# Substitutions in a nanobody against a Coriobacteriales Se/S carrier-like protein

The starting design is a 125-residue nanobody (VHH), modelled against a helix and the adjoining loop and strand of a putative Se/S carrier protein-like domain-containing protein from a Coriobacteriales bacterium. All structures and binding effects here are computed, not measured.

Target: MTNFYVLFESHTYGMALYRYCRDRNICVRISPTPRAASVCCGMSLLVSPEDIEAVRKCIEESGIAVLKVVELPQQINPKRDIYC

Starting nanobody: QVQLQESGGGLVQAGGSLRLSCAASGRTEILFVTGWFRQAPGKEREFVATIFKFLGRTYYTDSVKGRFTISRDNAKNTVYLQMNSLKPDDTAVYYCAADLGATSGLYRPEFYDYWGQGTQVTVSS

Folding the sequences together gives this model.
């Protein structure tokens, strides 16, 4: 099982995409950037496999700058993974 | 994972046309952006064009605007580069590249996770 992390050059871009998605009832969660994703910004958005396509549509529609999307093994945290 | 395979390269006279294809296979549903880079001998890989999956937004390097057109057939998981009015300066190995979700830095090769093997385009005078 995997999850996706949306990575940003700055916290500002991350919060903008977070708000854009949540305003549309798309499940994204603010998460610390995983160490395996070695980028400069410590904030990322955590997205499940079921929701990543909707988030990608939001990325293209909004034009908000995204540095990278990475797929990583799922962390074992049922409360974080179930909220949506 | 995802595999990319280019085709359509060859030898053409200046002023001619070629259409390159980039066929994706494997987990293609995860791809978000697909583009073309080229590399002439002794030079670094340079950005040519890119296309996004959902709205089909496109971007081109200045030297190819009006001559090259990038397009996508989602049913075939294939991206095309129609190259018209070819010049000797367009001679290069052309590479297809793809990524899961980057929207910044798309002109930089290091921002793409998946690459094809390349197809040679040679434009004679």
């Amino acid at each position: 099982m995997t999850n996706f992390y949306v990575l940003f050059e700055s916290h500002t871009y991350g919060m903008a995409l977070y708000r854009y998605c949540r305003d549309r009832n798309i499940c994204v969660r603010i998460s610390p950037t995983p160490r395996a994703a070695s980028v400069c910004c410590g904030m990322s958005l955590l997205v499940s496999p079921e929701d990543i396509e909707a988030v990608r549509k939001c990325i293209e529609e909004s034009g908000i700058a995204v540095l990278k999307v990475v797929e990583l093994p799922q962390q074992i945290n049922p409360k974080r993974d179930i909220y949506c | 994972q995802v595999q990319l395979q280019e085709s359509g390269g060859g030898l053409v006279q200046a002023g001619g046309s070629l259409r390159l294809s980039c066929a994706a296979s494997g987990r293609t549903e995860i791809l978000f952006v697909t583009g073309w880079f080229r590399q002439a001998p002794g030079k670094e890989r340079e950005f040519v064009a890119t296309i996004f999956k959902f709205l089909g937004r496109t971007y081109y390097t200045d030297s190819v605007k009006g001559r090259f057109t990038i397009s996508r057939d989602n049913a075939k998981n294939t991206v095309y580069l129609q190259m018209n009015s070819l010049k000797p300066d367009d001679t290069a190995v052309y590479y297809c590249a793809a990524d899961l979700g980057a929207t910044s830095g798309l002109y930089r090769p290091e921002f793409y996770d998946y690459w094809g093997q390349g197809t040679q385009v040679t434009v004679s005078s």

Numbering runs sequentially along each chain, without an antibody scheme. Binder F32 in CDR1 and F52, F54 and L55 in CDR2 cover the target helix from E53 to E61, with the CDR2 backbone hydrogen bonding to target E60. CDR3 follows target I64 to K68. Salt bridges join binder R27 to target E71, and binder D99 and D113 to target K68.

Every substitution is in the binder. Each mutant is built on and compared with the reference, meaning the best design so far.

## G101N

G101 in CDR3 only grazes target I59, V66 and V69. The computed result for G101N is weaker binding. Asparagine rests against target V69, but binder I30 and L100 lose their backbone hydrogen bonds to target R56, and D99 loses its salt bridge. A side chain here probably crowds the surrounding loops.

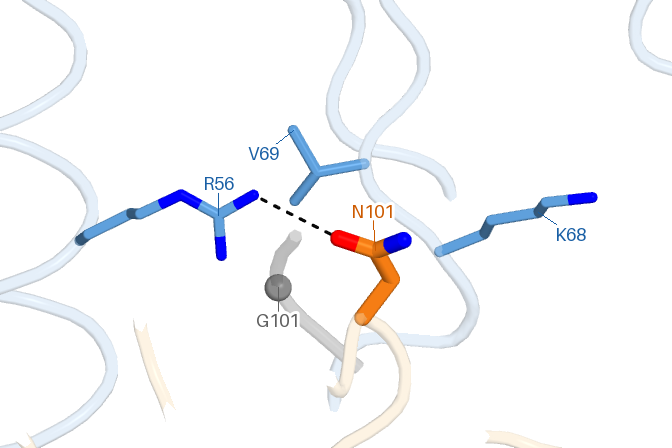
G101N near target R56, K68 and V69, with the old side chain gray, the new one orange and target residues blue. In every panel, a dashed line is a polar contact in that particular model; the text counts only contacts that most of the models share.

## F32Q and F52H

F32 lies against target R56, I59 and E60, and F52 also touches E60. Modelling suggests that the double mutant loses much of its affinity. No reliable pose emerges. Losing nonpolar cover over the helix is a plausible cause, though the two effects cannot be separated.

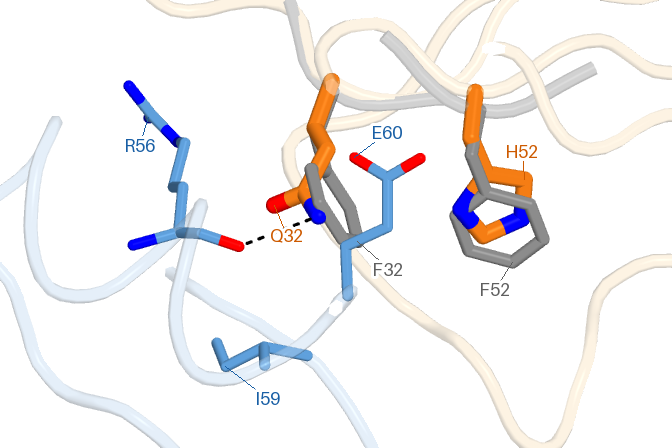
F32Q and F52H beside target R56, I59 and E60.

## F32D and L55E

This mutant replaces F32 along with L55, which contacts target E60 and E61. Computed against the reference, the outcome is strongly negative for binding. The model cannot place the binder with confidence, perhaps because both new carboxylates would face target glutamates.

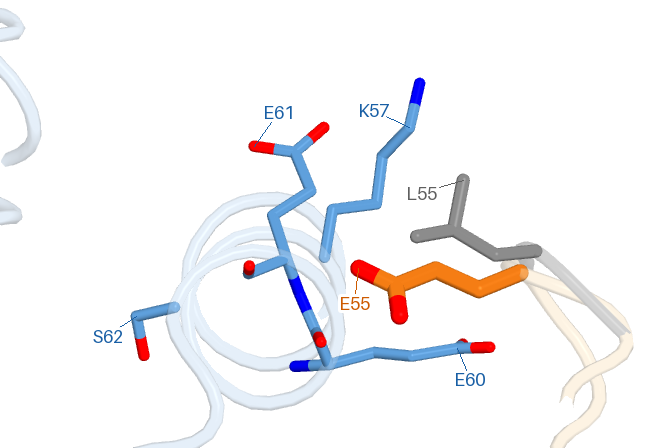
L55E laid onto the earlier design's pose, near target K57, E60, E61 and S62.

## R27A and G56S

R27 pairs with target E71, while binder G56 offers its backbone to target E60. Checked in silico, the pair looks like a wash and is not kept. Serine preserves the backbone bond, but the salt bridge goes, as does packing between binder T103 and target I59. That bridge seems to contribute little.

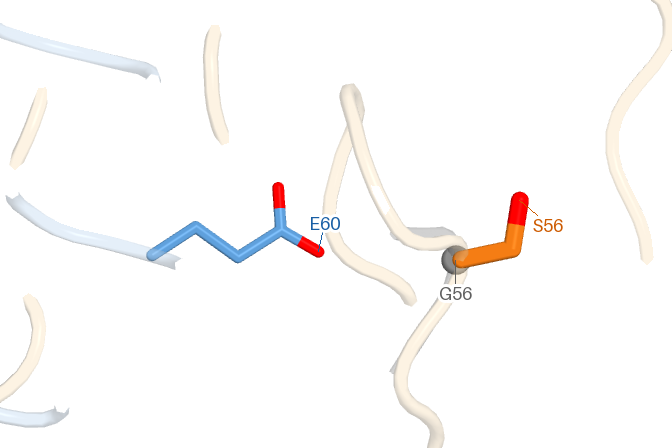
G56S next to target E60.

## F54Y and S104I

F54 lies across target E53, R56 and K57, and S104 in CDR3 hydrogen bonds to the backbone of target V66. According to the structural model, these substitutions increase binding, and the mutant becomes the reference.

Tyrosine keeps the contacts of phenylalanine. Isoleucine gives up the serine hydroxyl's bond, retains the main-chain one, and settles against target E9, A65, V66 and L67, while binder T103 stops packing against target I59. Covering that largely nonpolar patch could explain the gain, but neither substitution is tested alone.

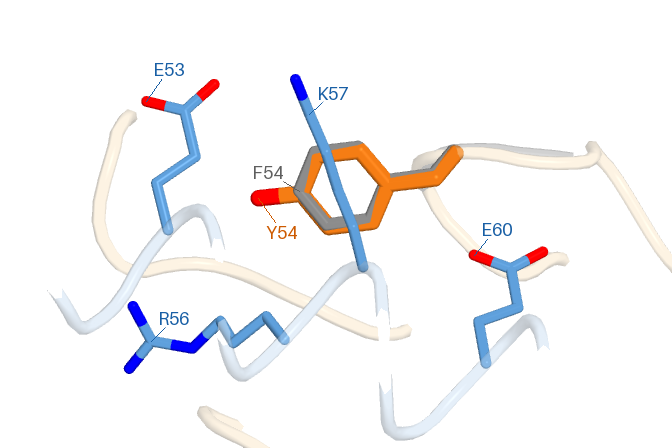
F54Y among target E53, R56, K57 and E60.

## E29S

E29 in CDR1 has only marginal contact with target R56. E29S is predicted to make the binder neither more nor less potent, so the reference stands. Serine is just as peripheral, suggesting that the negative charge does little here.

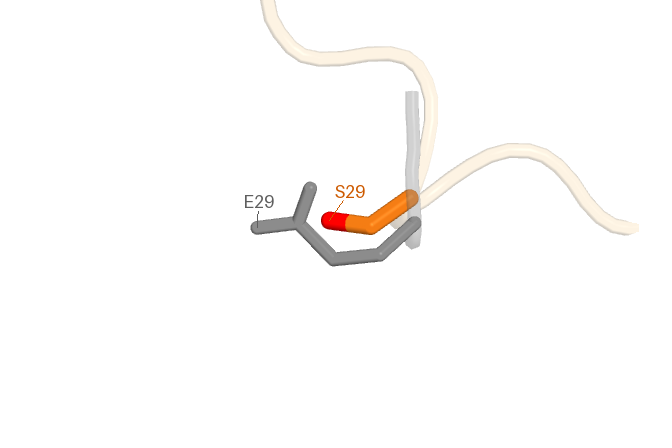
E29S, with no target residue close enough to draw.

## G56H and F111D

Binder G56 and F111, the latter in CDR3, make backbone hydrogen bonds to target E60 and K68, respectively. The calculation gives weaker binding for this mutant. Both bonds survive and binder L100 gains contact with target V69, but binder T103 loses its bond to target I64. Histidine may crowd CDR2, or aspartate may sit poorly beside the target's nonpolar L67.

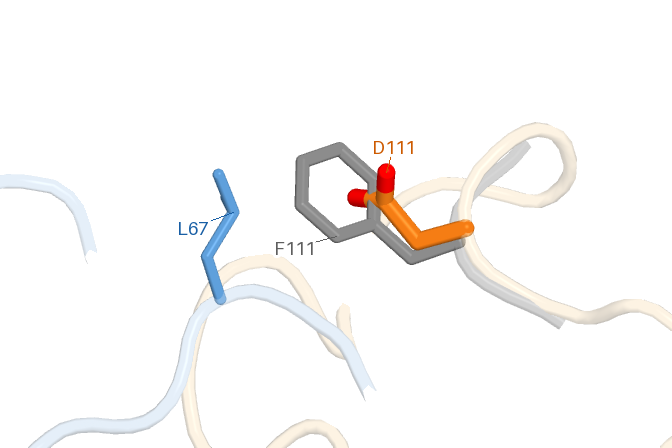
F111D beside target L67.

## V33A and A102S

V33 in CDR1 has no consistent target contact, and A102 in CDR3 brushes target V66, L67 and K68. In the model, the binder gains affinity, and both substitutions carry forward.

Serine hydrogen bonds to the backbone of target V66 and L67, while A33 stays out of the interface. Target K68 loses its salt bridges to binder D99 and D113 and its bond to F111. A small hydroxyl satisfying exposed backbone may outweigh those links, although an indirect contribution from V33A remains possible.

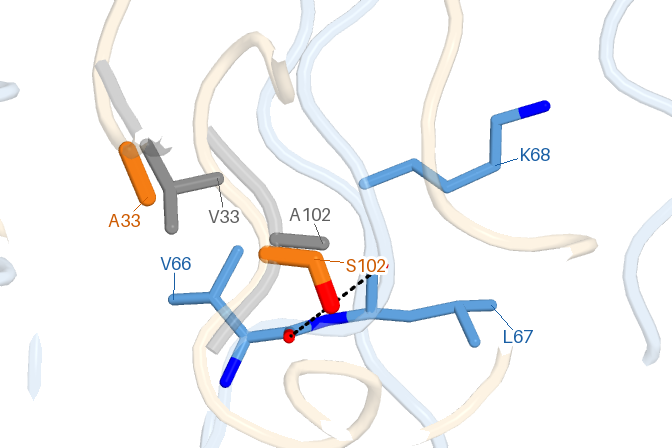
A102S and V33A, with target V66, L67 and K68.

## L55K

L55 leans on target E60 and E61 and bonds to E60 through its backbone. Relative to the reference, L55K computes as negative for binding. Lysine keeps those contacts and binder D113 regains its bridge to target K68, so the contacts do not explain the loss. Nearby glutamates are no guarantee that a positive charge will help.

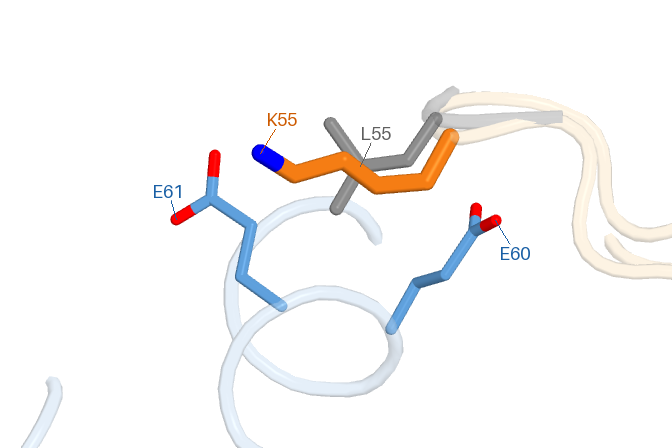
L55K alongside target E60 and E61.

## Y54Q and L55Y

Y54 covers target E53, R56 and K57, and L55 continues along the helix to E60 and E61. In silico, this mutant looks like a major downgrade. It has no dependable pose. Glutamine may lack the flat surface needed at position 54, or tyrosine may be too bulky at 55.

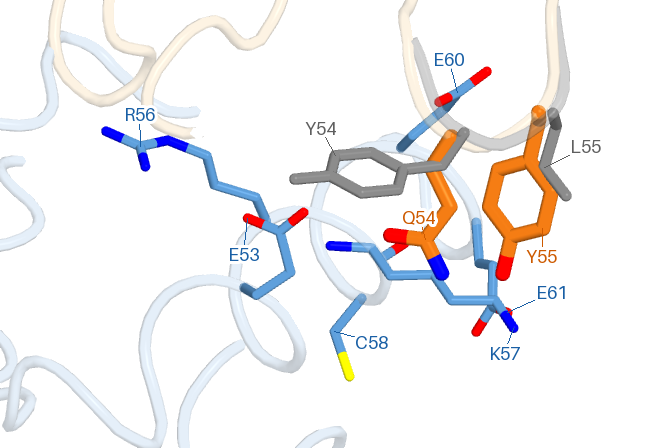
Y54Q and L55Y laid onto the earlier design's pose, near target E53, R56, K57, E60 and E61.

## I30G

I30 in CDR1 hydrogen bonds to target R56 through its backbone. The structural model indicates that I30G decreases binding. The bond persists, so the contacts offer no explanation. Glycine may simply leave the loop too flexible.

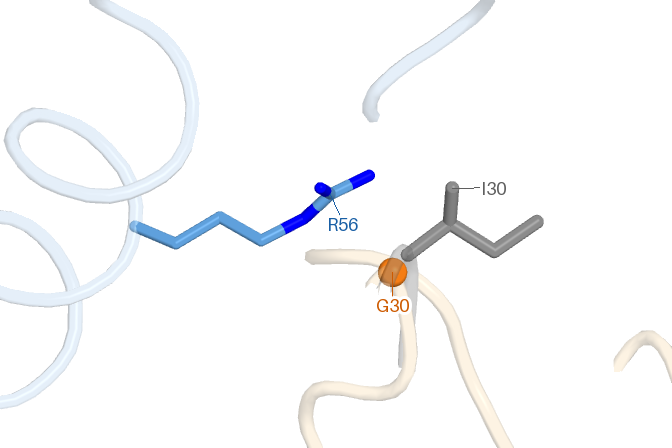
I30G near target R56.

## F52M and F111I

F52 touches target E60, and F111 now rests on target L67. Together, these substitutions leave predicted potency about the same and are not kept. Methionine still meets E60, while isoleucine trades the L67 contact for a backbone bond to target K68. Binder L100 and D113 gain contacts with target V69 and K68, and binder S102 loses its bond to target V66. These shifts may roughly cancel.

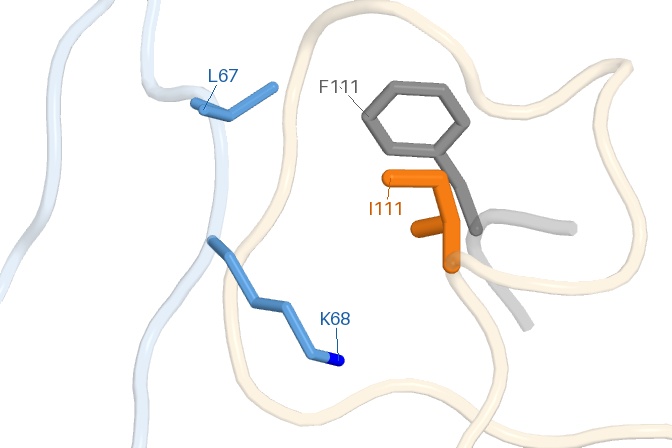
F111I beside target L67 and K68.

## G101I

G101 still sits just within reach of target I59, V66 and V69. Computed binding for G101I is much weaker. Isoleucine contacts target R56, I59 and V69, but binder F32 loses I59, and binder L100 and I104 lose their backbone bonds to target R56 and V66. As with asparagine, added bulk appears to displace more valuable interactions.

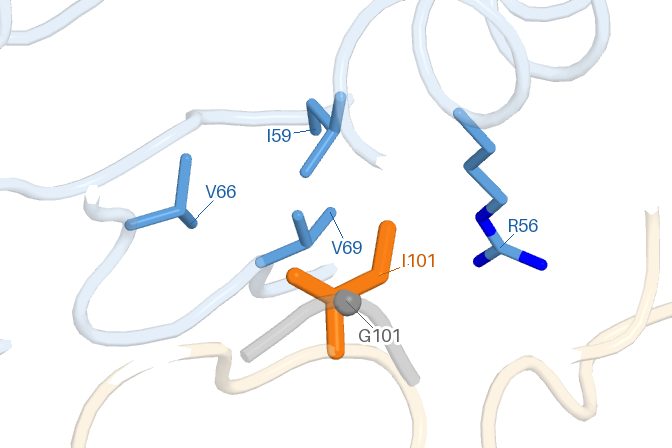
G101I among target R56, I59, V66 and V69.

## F52G

The F52 ring lies against target E60. Modelling suggests that F52G gains affinity, making this mutant the reference. Glycine hardly reaches E60 and no new contact accounts for the improvement. Removing the side chain might let CDR2 settle better around that glutamate, which the still bulky methionine would not allow.

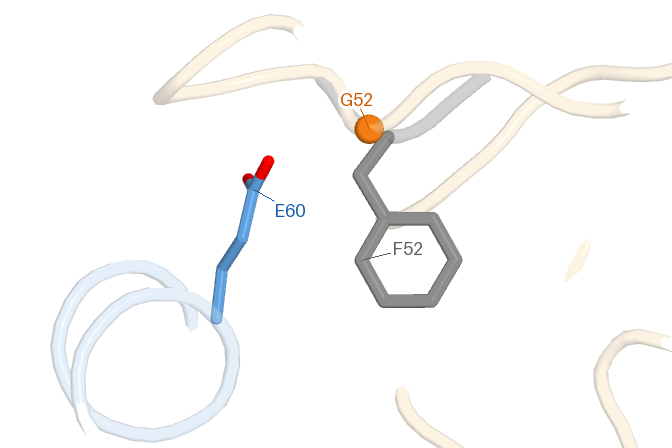
F52G next to target E60.

## Y54E and L55N

Y54 and L55 together cover target E53, R56, K57, E60 and E61. The computed comparison with the reference is strongly negative for binding. No trustworthy pose is found. Both replacements shed nonpolar surface, and glutamate could also be repelled by target E53 or E60.

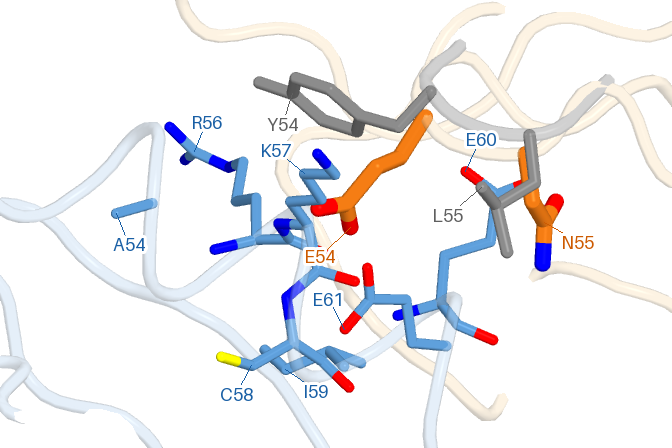
Y54E and L55N laid onto the earlier design's pose, near target R56, K57, E60 and E61.

## F32W and L55K

F32 sits on target R56, I59 and E60, and L55 on E60 and E61. Checked computationally, the pair looks like a severe downgrade. The binder's placement becomes uncertain. L55K alone gives a milder loss on an earlier reference, so the larger tryptophan ring may add a steric problem.

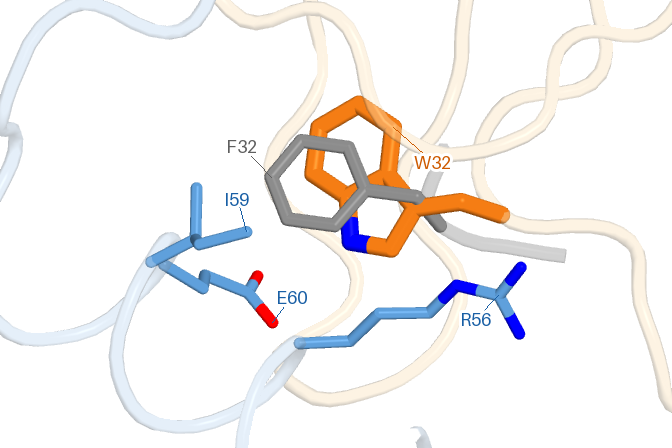
F32W beside target R56, I59 and E60.

## F32L

Here F32, with its contacts to target R56, I59 and E60, is changed alone. According to the model, F32L sharply decreases binding. Leucine holds on to R56 only. Hydrophobicity alone seems insufficient, and spanning this part of the helix probably takes the reach and flat shape of a phenyl ring.

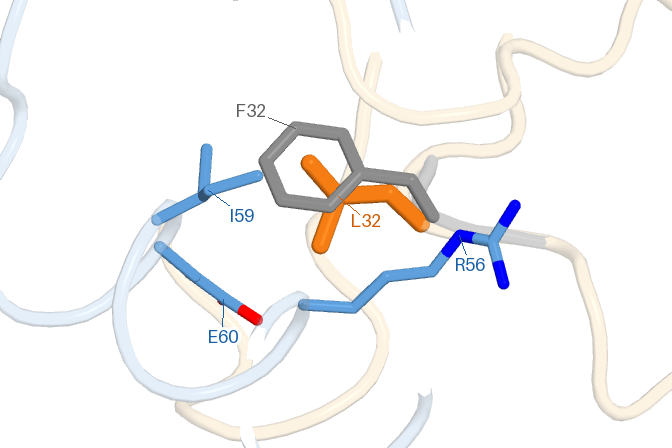
F32L with target R56, I59 and E60.

## L31E and F32Y

L31 in CDR1 skims target R56, next to where F32 meets the helix. These substitutions are predicted to render the binder far less potent. Glutamate stays peripheral, and tyrosine keeps target I59 and E60 but loses R56. Binder R57 loses its backbone bond to target E60, while binder D113 regains target K68. The extra hydroxyl may shift the ring, though L31E could share the blame.

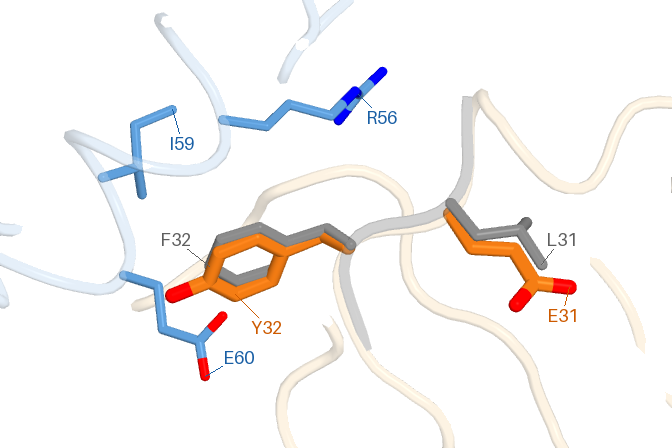
F32Y and L31E near target R56, I59 and E60.

## L31K and G101Q

Both old residues touch the target only lightly, L31 at R56 and G101 at I59, V66 and V69. The calculation returns much weaker binding, with no convincing pose. Crowding by glutamine would fit the other position 101 mutants, and lysine may also be repelled by target R56.

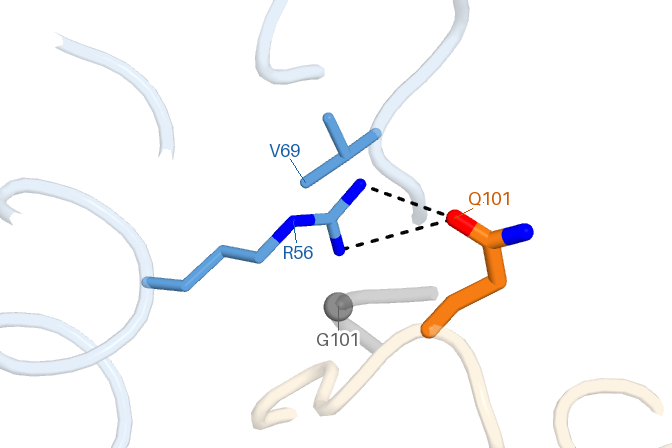
G101Q near target R56 and V69.

## The design with V33A, F52G, F54Y, A102S and S104I

The best design overall is the F52G mutant, which also carries F54Y, S104I, V33A and A102S. It is predicted to bind far better than the starting nanobody, and its interface is modelled with confidence.

Final nanobody: QVQLQESGGGLVQAGGSLRLSCAASGRTEILFATGWFRQAPGKEREFVATIGKYLGRTYYTDSVKGRFTISRDNAKNTVYLQMNSLKPDDTAVYYCAADLGSTIGLYRPEFYDYWGQGTQVTVSS

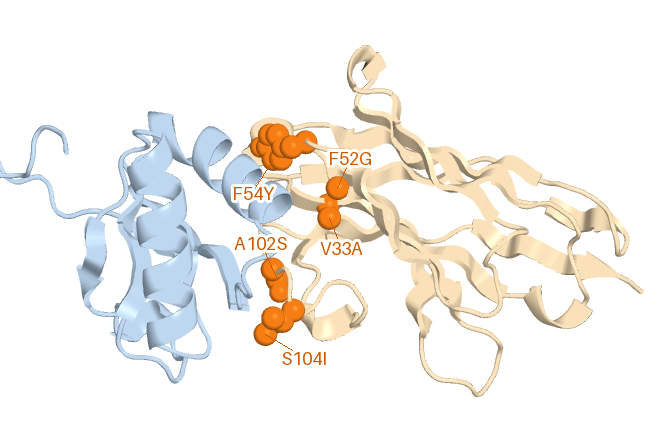
The final complex, with the target pale blue, the binder pale orange and side chains that differ from the start as orange spheres.

## What this target wants from a binder

On the target helix, the predictions favor phenylalanine at binder position 32, an aromatic ring at 54 and leucine at 55, with the CDR2 backbone hydrogen bonding to target E60. Binder position 52 does best as glycine among the residues tried, whereas 30 prefers isoleucine to glycine.

Along target I64 to L67, they favor backbone hydrogen bonds supported by nonpolar packing. The best design uses small hydroxyl side chains at binder 102 and 103, isoleucine at 104 and phenylalanine at 111, although the gains involving 102 and 104 each come with a second substitution. Salt bridges to target K68 and E71 appear dispensable.

The predictions argue against adding bulk at binder G101, reshaping the F32 ring, or swapping the helix-covering residues at 54 and 55 for charged or amide side chains. Extra contacts are a poor trade when they disturb the backbone bonds and packing already in place.